Side-chain replacements in a minibinder against SlyA

The target is SlyA, a transcriptional regulator from Alphaproteobacteria; the sequence used here may cover just one domain of the protein. The binding site is a helical surface that mixes nonpolar, polar and charged side chains, and the binder is a helical miniprotein of 78 residues.

Target sequence: MKSPFPPDMTDHCMVLKTRRAARAITRRYNTLLKPLGLKSTQAYLLSAIYGNDFKSVSDLAEHLVIERSALTRNLKVLRDAGLITSDNEGRGRAQKVVLTKAGKKIVEKVVPLWTKAQNDLRDELGEREWTRVQAALTAVGNLT

Starting binder: MKERIEELRRRLEEVRRLYRKYGRKDDTARPLYEMARENYEKGASALAAGNLRGAAFHADQLAMALFVAEKVLARLAQ

Structure prediction before any mutation:
């Protein structure tokens, strides 16, 4: 029985195409990060905290490209793993998130793996396709 | 782009000096230095070939590796 929808509907749907692309890239980066026990979202969070001085979880949520439910879940995972903690203020709801010593050591190992993932993807696509894909994703990401 | 790559080259030279003195046997510093060196070489080669997009890509990768390598090597030098 043929579907009543066009046979290539999933090939033209922007929502499905962007989800497939995000899944493929995320899987690729997760594979390279696997020796560290991290997913790409967690490496992104740790690296952002490493390079910046965010004042609170709310400050993190405002500045990062992460859905809020994913942020909350990943912060819990990272906290339970001993990679982040609260600053020693301990008493407020708006506590500062900082890396532990273990968290800093993990980020120092993430960076060469992350740059390798970027280089490998660019090499595999080729410079022309890399540039076209980057421009297209930027254009889509800028839609309001 | 030529000015950016030259500034990154100077930062890499200092990182290389510290790496040779303090970091050669360190499992954290070595991959950082290797990625920085590789991306400098590729960025400089791309710039010499007039490939500004390739130079920019590798300069970004180099800058990220240097940012972390500088912190790691400063710690090892203490």
């Amino acid at each position: 029985m043929k579907s009543p929808f066009p046979p290539d509907m999933t090939d033209h749907c922007m929502v499905l195409k962007t989800r497939r692309a995000a899944r493929a890239i995320t899987r690729r980066y997760n594979t390279l990060l696997k020796p560290l026990g991290l997913k790409s979202t967690q490496a992104y969070l740790l690296s952002a905290i490493y390079g910046n001085d965010f004042k609170s979880v709310s400050d993190l949520a405002e500045h990062l490209v992460i859905e809020r439910s994913a942020l909350t879940r990943n912060l819990k995972v990272l906290r339970d793993a001993g990679l982040i903690t609260s600053d020693n203020e301990g008493r407020g709801r708006a506590q500062k998130v900082v890396l532990t010593k273990a968290g800093k050591k993990i980020v120092e190992k993430v960076v060469p793996l992350w740059t390798k993932a970027q280089n490998d993807l660019r090499d595999e696509l080729g410079e022309r396709e890399w540039t076209r894909v980057q421009a297209a994703l930027t254009a889509v990401g800028n839609l309001t | 782009m030529k000015e950016r790559i030259e500034e990154l080259r100077r930062r890499l030279e200092e990182v290389r000096r510290l790496y040779r003195k303090y970091g050669r046997k360190d499992d954290t510093a070595r991959p950082l230095y290797e990625m920085a060196r590789e991306n400098y070489e590729k960025g400089a080669s791309a710039l010499a070939a007039g490939n500004l997009r390739g130079a920019a890509f590798h300069a970004d990768q180099l800058a990220m590796a240097l940012f972390v390598a500088e912190k790691v090597l400063a710690r090892l030098a203490q």

The site includes target S47 and Y50, along with helical residues from K105 to T131. The binder faces it mainly with helices 2 and 3. Every structure here is computed, and every outcome is inferred from those models rather than measured. Each mutant is made from the best design so far, called the incumbent, and is compared with it.

1. What does V68I, in binder helix 3, do to the complex? Prediction: The mutant underperforms in silico, and the starting design remains the incumbent. Binder V68 rests against target E108 and V111. Isoleucine keeps valine's branch near the backbone and adds a carbon, which might fit awkwardly, but the mutant cannot be placed reliably on the target, so the cause is uncertain.

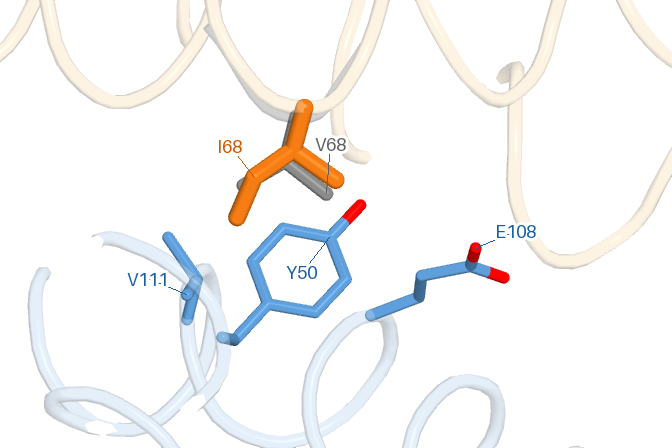
V68I near target Y50, E108 and V111, with the old side chain in gray, the new one in orange and target residues in blue. Here and below, any dashes link polar atoms that lie close in one sampled model; the text goes by what most predictions agree on, which may be fewer bonds.

2. How does V72E, a turn farther along helix 3, fare? Prediction: Predicted affinity falls sharply, and the valine stays. Binder V72 lies against target E108, which also forms a salt bridge with binder R75. The mutant yields no trustworthy arrangement to inspect, but repulsion between the new glutamate and target E108 is a plausible explanation.

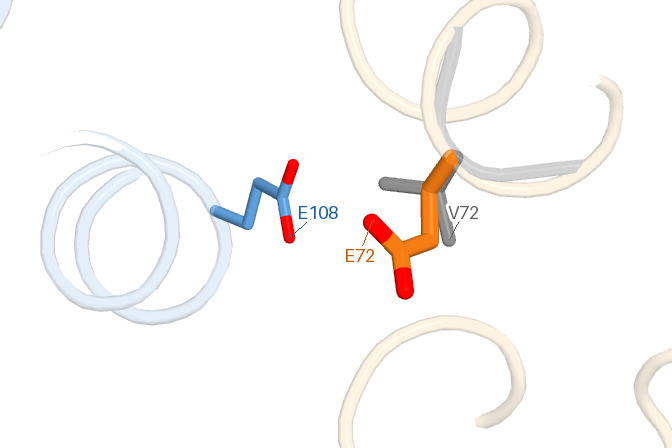
V72E laid onto the incumbent's pose, beside target E108.

3. What follows from Q61S in helix 3? Prediction: The replacement is predicted to be neutral and is not kept. Binder Q61 contacts target T115 and Q118 and forms hydrogen bonds with target N119 and the T115 backbone. The shorter serine only grazes T115 and N119, and binder N39 also loses its hydrogen bond to N119. These bonds may add little net stability, perhaps because polar groups can bond to water instead.

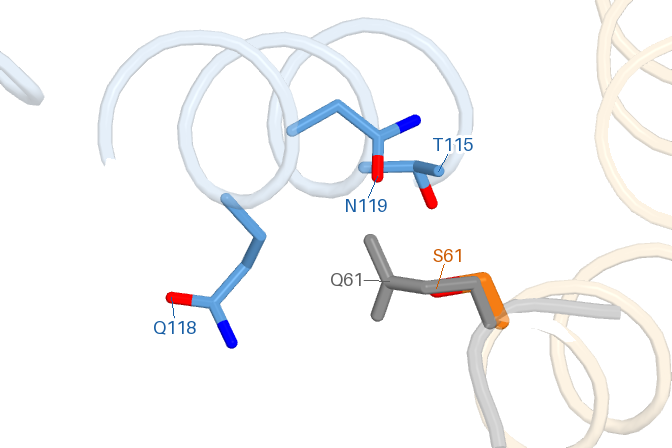
Q61S with target T115, Q118 and N119.

4. How does the design respond to P31Y in helix 2? Prediction: This is predicted to be harmful, so proline is retained. The compact ring of binder P31 sits against target P112. Tyrosine may be too bulky for that close approach, although without a dependable model of the mutant complex this remains a guess.

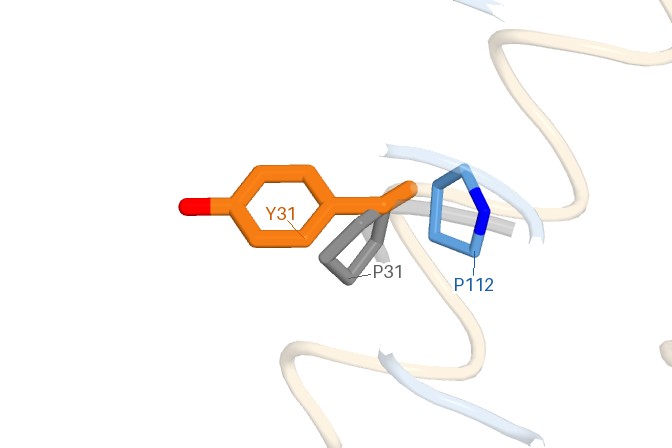
P31Y beside target P112.

5. What is the effect of F57W in helix 3? Prediction: Predicted affinity is about the same, and the incumbent stands. Binder F57 lies against target Q118, N119, R122 and W130. Tryptophan keeps those neighbors, now with a hydrogen bond to N119. Elsewhere, binder M35 gains contact with target V111, while binder N39, R53 and Q61 lose links to target N119, T131 and the T115 backbone, respectively. The site appears to accept a larger aromatic ring without rewarding it.

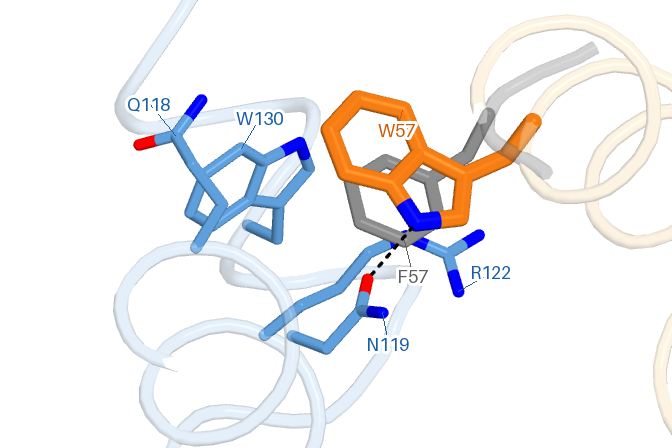
F57W among target Q118, N119, R122 and W130.

6. What happens with R53K, near the start of helix 3? Prediction: It is predicted to be harmless but brings no gain, so arginine stays. Both side chains touch target T131. Each is long and positively charged, and this contact does not seem to need arginine's particular head group.

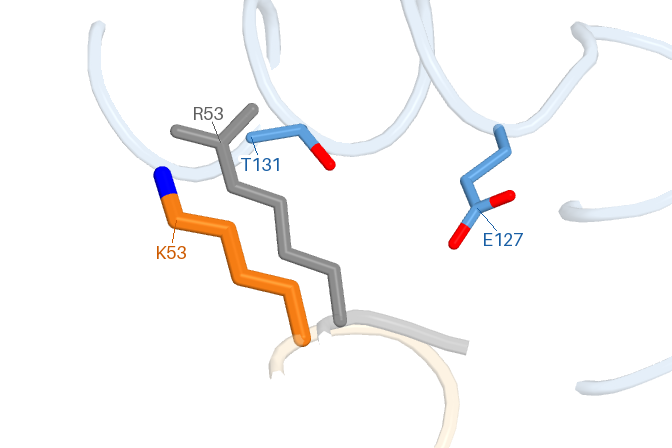
R53K with target E127 and T131.

7. How does V68Y in helix 3 compare with the incumbent? Prediction: The mutant outperforms it in silico and becomes the new incumbent. Where valine touches target E108 and V111, tyrosine contacts target Y50, V107 and V111. Binder M35 also gains contact with V111, although binder N39 loses its bond to target N119 and binder F57 loses contact with target Q118 and N119. The long, flat ring probably covers a nonpolar patch that valine and isoleucine are too short to span.

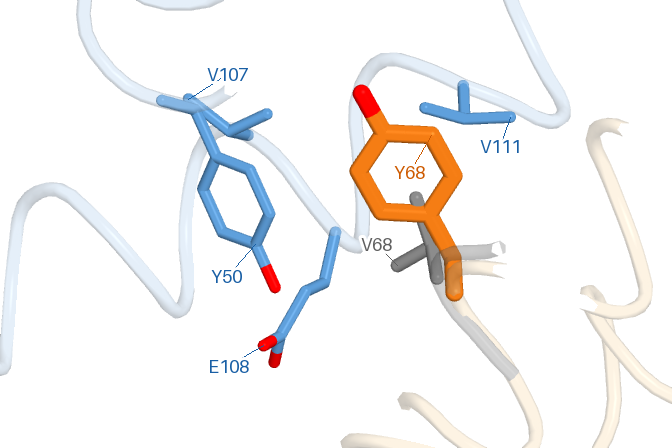
V68Y with target Y50, V107, E108 and V111.

8. With Y68 in place, what does Q61Y do? Prediction: The replacement is predicted to destabilize the complex and is dropped. In this incumbent, binder Q61 forms a hydrogen bond with target N119. Tyrosine instead leans on target T115 and Q118 and bonds to Q118. Since serine is tolerated in mutant 3, an awkward fit of the large ring is a likelier cause than the missing N119 bond alone.

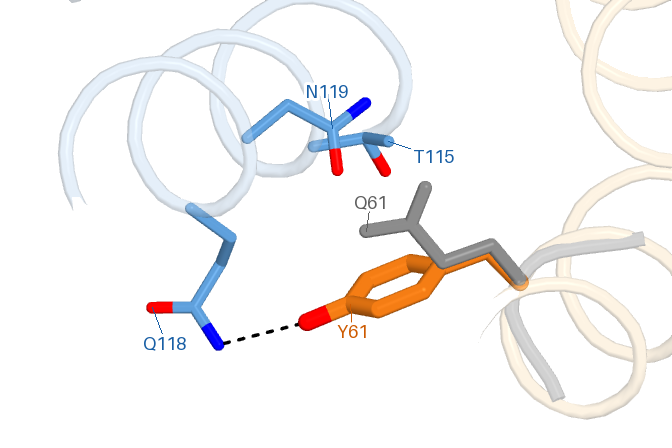
Q61Y alongside target T115, Q118 and N119.

9. What comes of M35A in helix 2? Prediction: Predicted affinity rises, and M35A joins V68Y in the incumbent. Methionine contacts target V111 and T115, whereas alanine sits against target P112. Binder F57 regains contact with target Q118 and N119, and binder Q61 again bonds to the target T115 backbone. Trimming a long, flexible side chain may let the neighboring helix settle more favorably against the target.

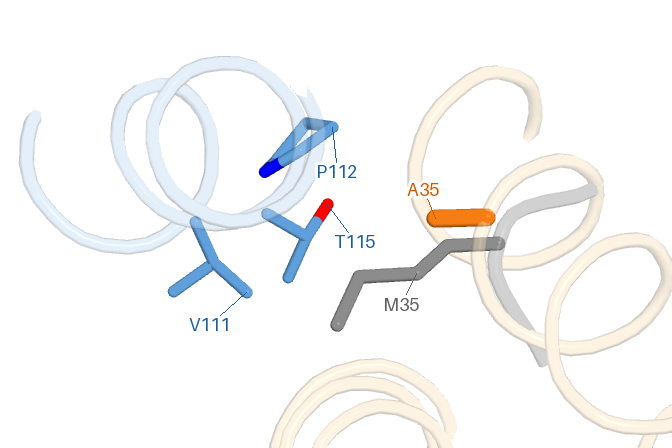
M35A with target V111, P112 and T115.

10. How does Q61R in helix 3 perform? Prediction: It is predicted to be strongly deleterious, and glutamine remains. Binder Q61 rests on target T115 and bonds to its backbone and to target N119. No reliable bound arrangement emerges for arginine. Its length may crowd this spot, as suspected for tyrosine, and its positive charge may be poorly accommodated between the helices.

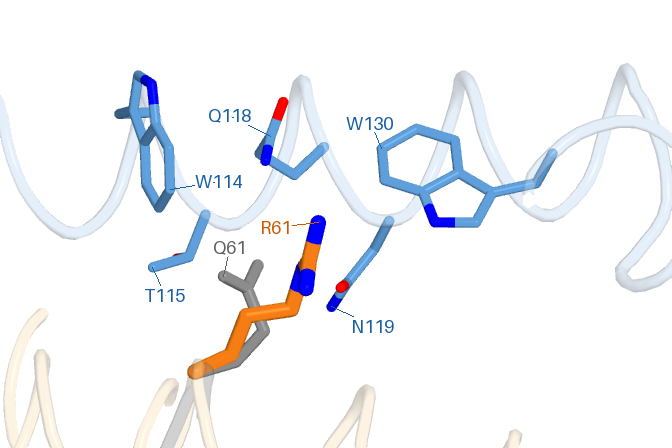
Q61R laid onto the incumbent's pose, with target W114, T115, Q118, N119 and W130.

11. What does F57L in helix 3 do to binding? Prediction: Predicted affinity falls steeply, leaving the incumbent unchanged. The ring of binder F57 contacts target Q118, N119, R122 and W130. Leucine is also hydrophobic, but it is smaller and has no flat face, so it probably covers this surface less well. The mutant's placement is too uncertain to show which contacts survive.

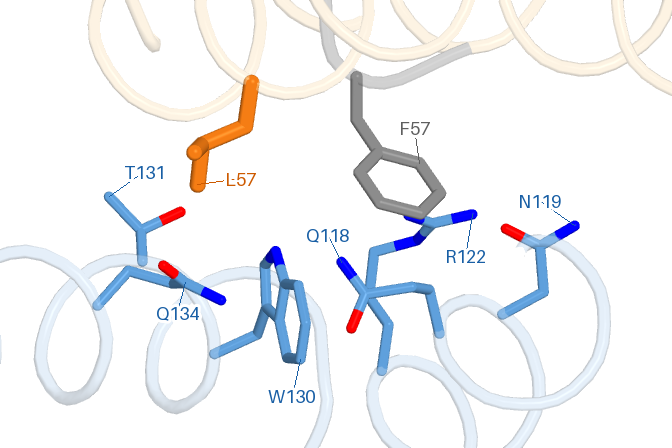
F57L amid target Q118, N119, R122, W130 and their neighbors.

12. How does G54A, near the start of helix 3, affect the design? Prediction: The mutant performs about equally in silico and is not adopted. Glycine and alanine both form a backbone hydrogen bond with target E127. That interaction does not rely on a binder side chain, and there appears to be room for the added methyl group.

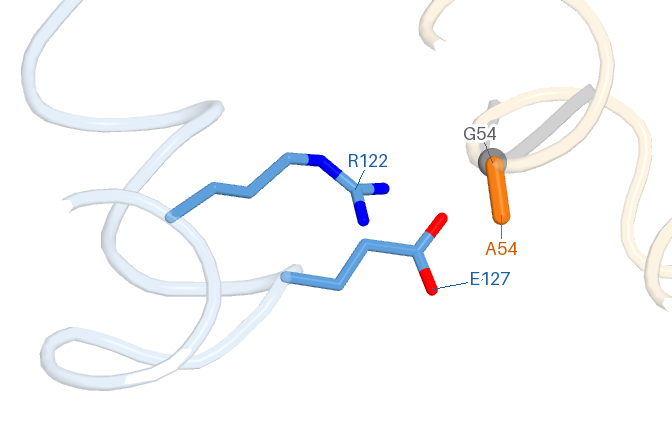
G54A near target R122 and E127.

13. What is the result of A65V in helix 3? Prediction: The replacement is predicted to be beneficial and is carried forward with M35A and V68Y. Binder A65 only brushes target V111, while valine makes firm contact with target T115. Its extra methyl groups probably fill spare space at the interface, and threonine, though polar, has a methyl group of its own to offer.

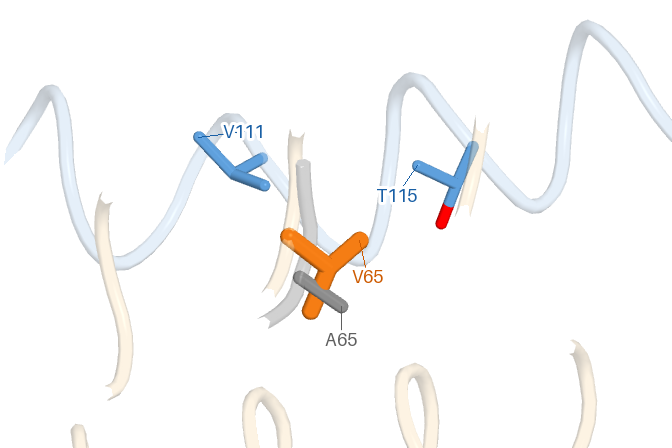
A65V with target V111 and T115.

14. Where does T28H, at the start of helix 2, leave the design? Prediction: The mutant underperforms in silico, so threonine is kept. Binder T28 lies against target E108. Histidine forms a hydrogen bond with E108 and also touches target K105 and K109. These added contacts do not explain the decline, and they show that a busier interface need not be a better one.

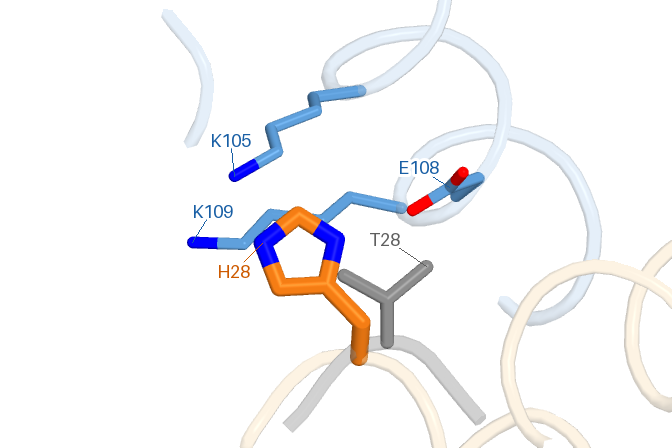
T28H with target K105, E108 and K109.

15. How does F57L fare now that the incumbent carries V65? Prediction: It is predicted to be harmful, though less severely than in mutant 11, and is set aside. Leucine keeps contact with target R122 but gives up Q118, N119 and W130. Binder H58 gains a hydrogen bond to R122, while binder Q61 loses both its packing against target T115 and its bond to that backbone. The new bond apparently cannot make up for the ring's broad coverage.

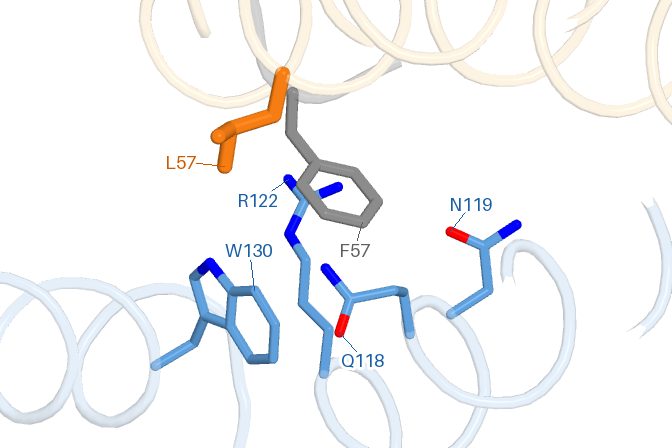
F57L with target Q118, N119, R122 and W130.

16. What does Y68R in helix 3 bring? Prediction: It is predicted to destabilize the complex greatly, and tyrosine stays. Arginine still reaches target Y50 and V111 but misses V107. Binder M64 loses contact with V111, binder F57 with target N119, and binder Q61 no longer bonds to the target T115 backbone. Length alone seems insufficient, since a flexible, charged side chain is a poor match for a largely nonpolar patch.

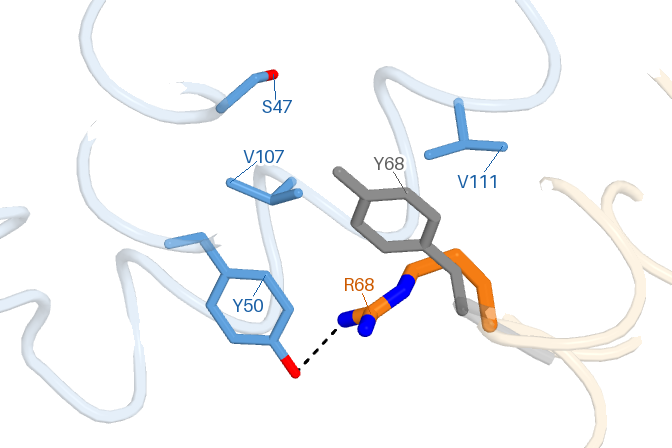
Y68R with target S47, Y50, V107 and V111.

17. How does the complex respond to F57R? Prediction: The mutant underperforms by a wide margin in silico and is discarded. Arginine keeps contact with target R122 and W130 and adds a salt bridge to target E127 and a hydrogen bond to target T131. However, it leaves target Q118 and N119 and puts a positive charge close to R122. Binder N51 and Q61 lose their bonds to target E127 and the T115 backbone, respectively. Repulsion and lost ring packing probably outweigh the new polar links.

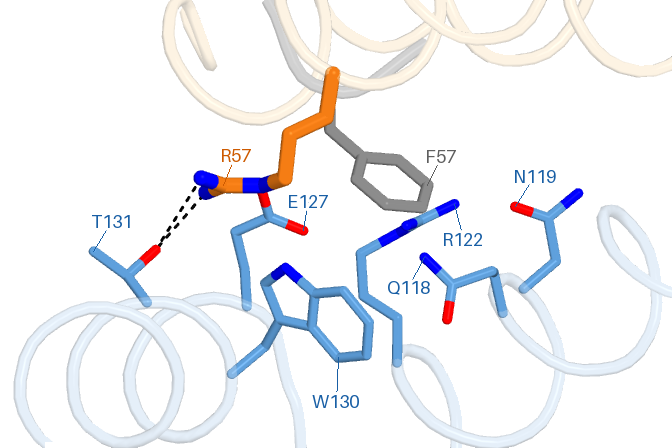
F57R with target Q118, N119, R122, E127, W130 and T131.

18. What happens with F57Q? Prediction: The replacement is predicted to be highly deleterious, so phenylalanine remains. Glutamine trades the ring's packing against target Q118, N119, R122 and W130 for a hydrogen bond to W130. Binder Q61 shifts from target T115 to W114 and R122, binder H58 meets R122, and binder D27 loses its salt bridge with target K109. As with leucine and arginine, the likely problem is the missing aromatic surface.

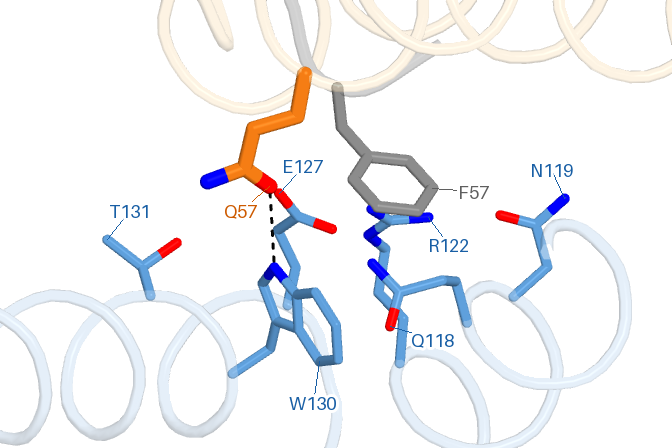
F57Q with target Q118, N119, R122, E127, W130 and T131.

The best design overall is mutant 13, which carries M35A+A65V+V68Y. It far outperforms the starting binder in silico, and its interface is modelled with confidence.

Final binder: MKERIEELRRRLEEVRRLYRKYGRKDDTARPLYEAARENYEKGASALAAGNLRGAAFHADQLAMVLFYAEKVLARLAQ

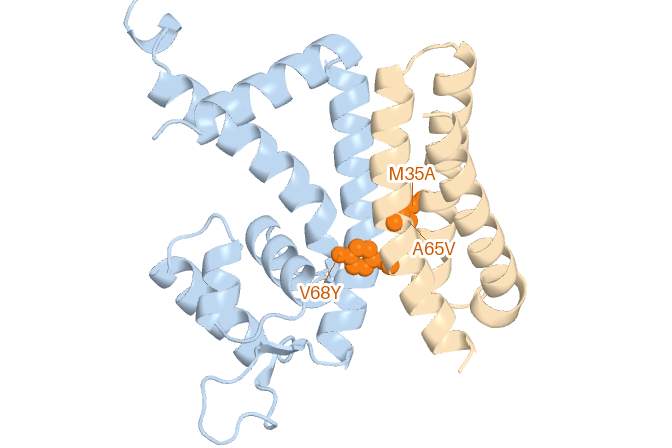
The whole final complex, with the target in pale blue, the binder in pale orange and the side chains of M35A+A65V+V68Y as orange spheres.

What does this target want from a binder? The predictions favor aromatic anchors at positions 57 and 68 of binder helix 3. At 57, phenylalanine or tryptophan covers the surface around target Q118, R122 and W130. At 68, tyrosine spans target Y50, V107 and V111. Between the anchors, valine is preferred to alanine at binder position 65, against target T115. Helix 2 does better with compact side chains: T28 beside target E108, and P31 and A35 against target P112.

Binder position 61 accepts glutamine or, where tested, serine, and the conservative replacements R53K and G54A make little predicted difference. The final model also has binder L32 and M64 against target V111, binder F67 and K71 against target Y50, and salt bridges from binder D27 and R75 to target K109 and E108, respectively, although no mutant tests these positions.

The predictions argue against leucine, arginine or glutamine at binder position 57, isoleucine or arginine at 68, large side chains at 28, 31 and 61, and a negative charge at 72 beside target E108. Overall, they favor well-fitted aromatic and nonpolar packing over extra hydrogen bonds or salt bridges gained at its expense.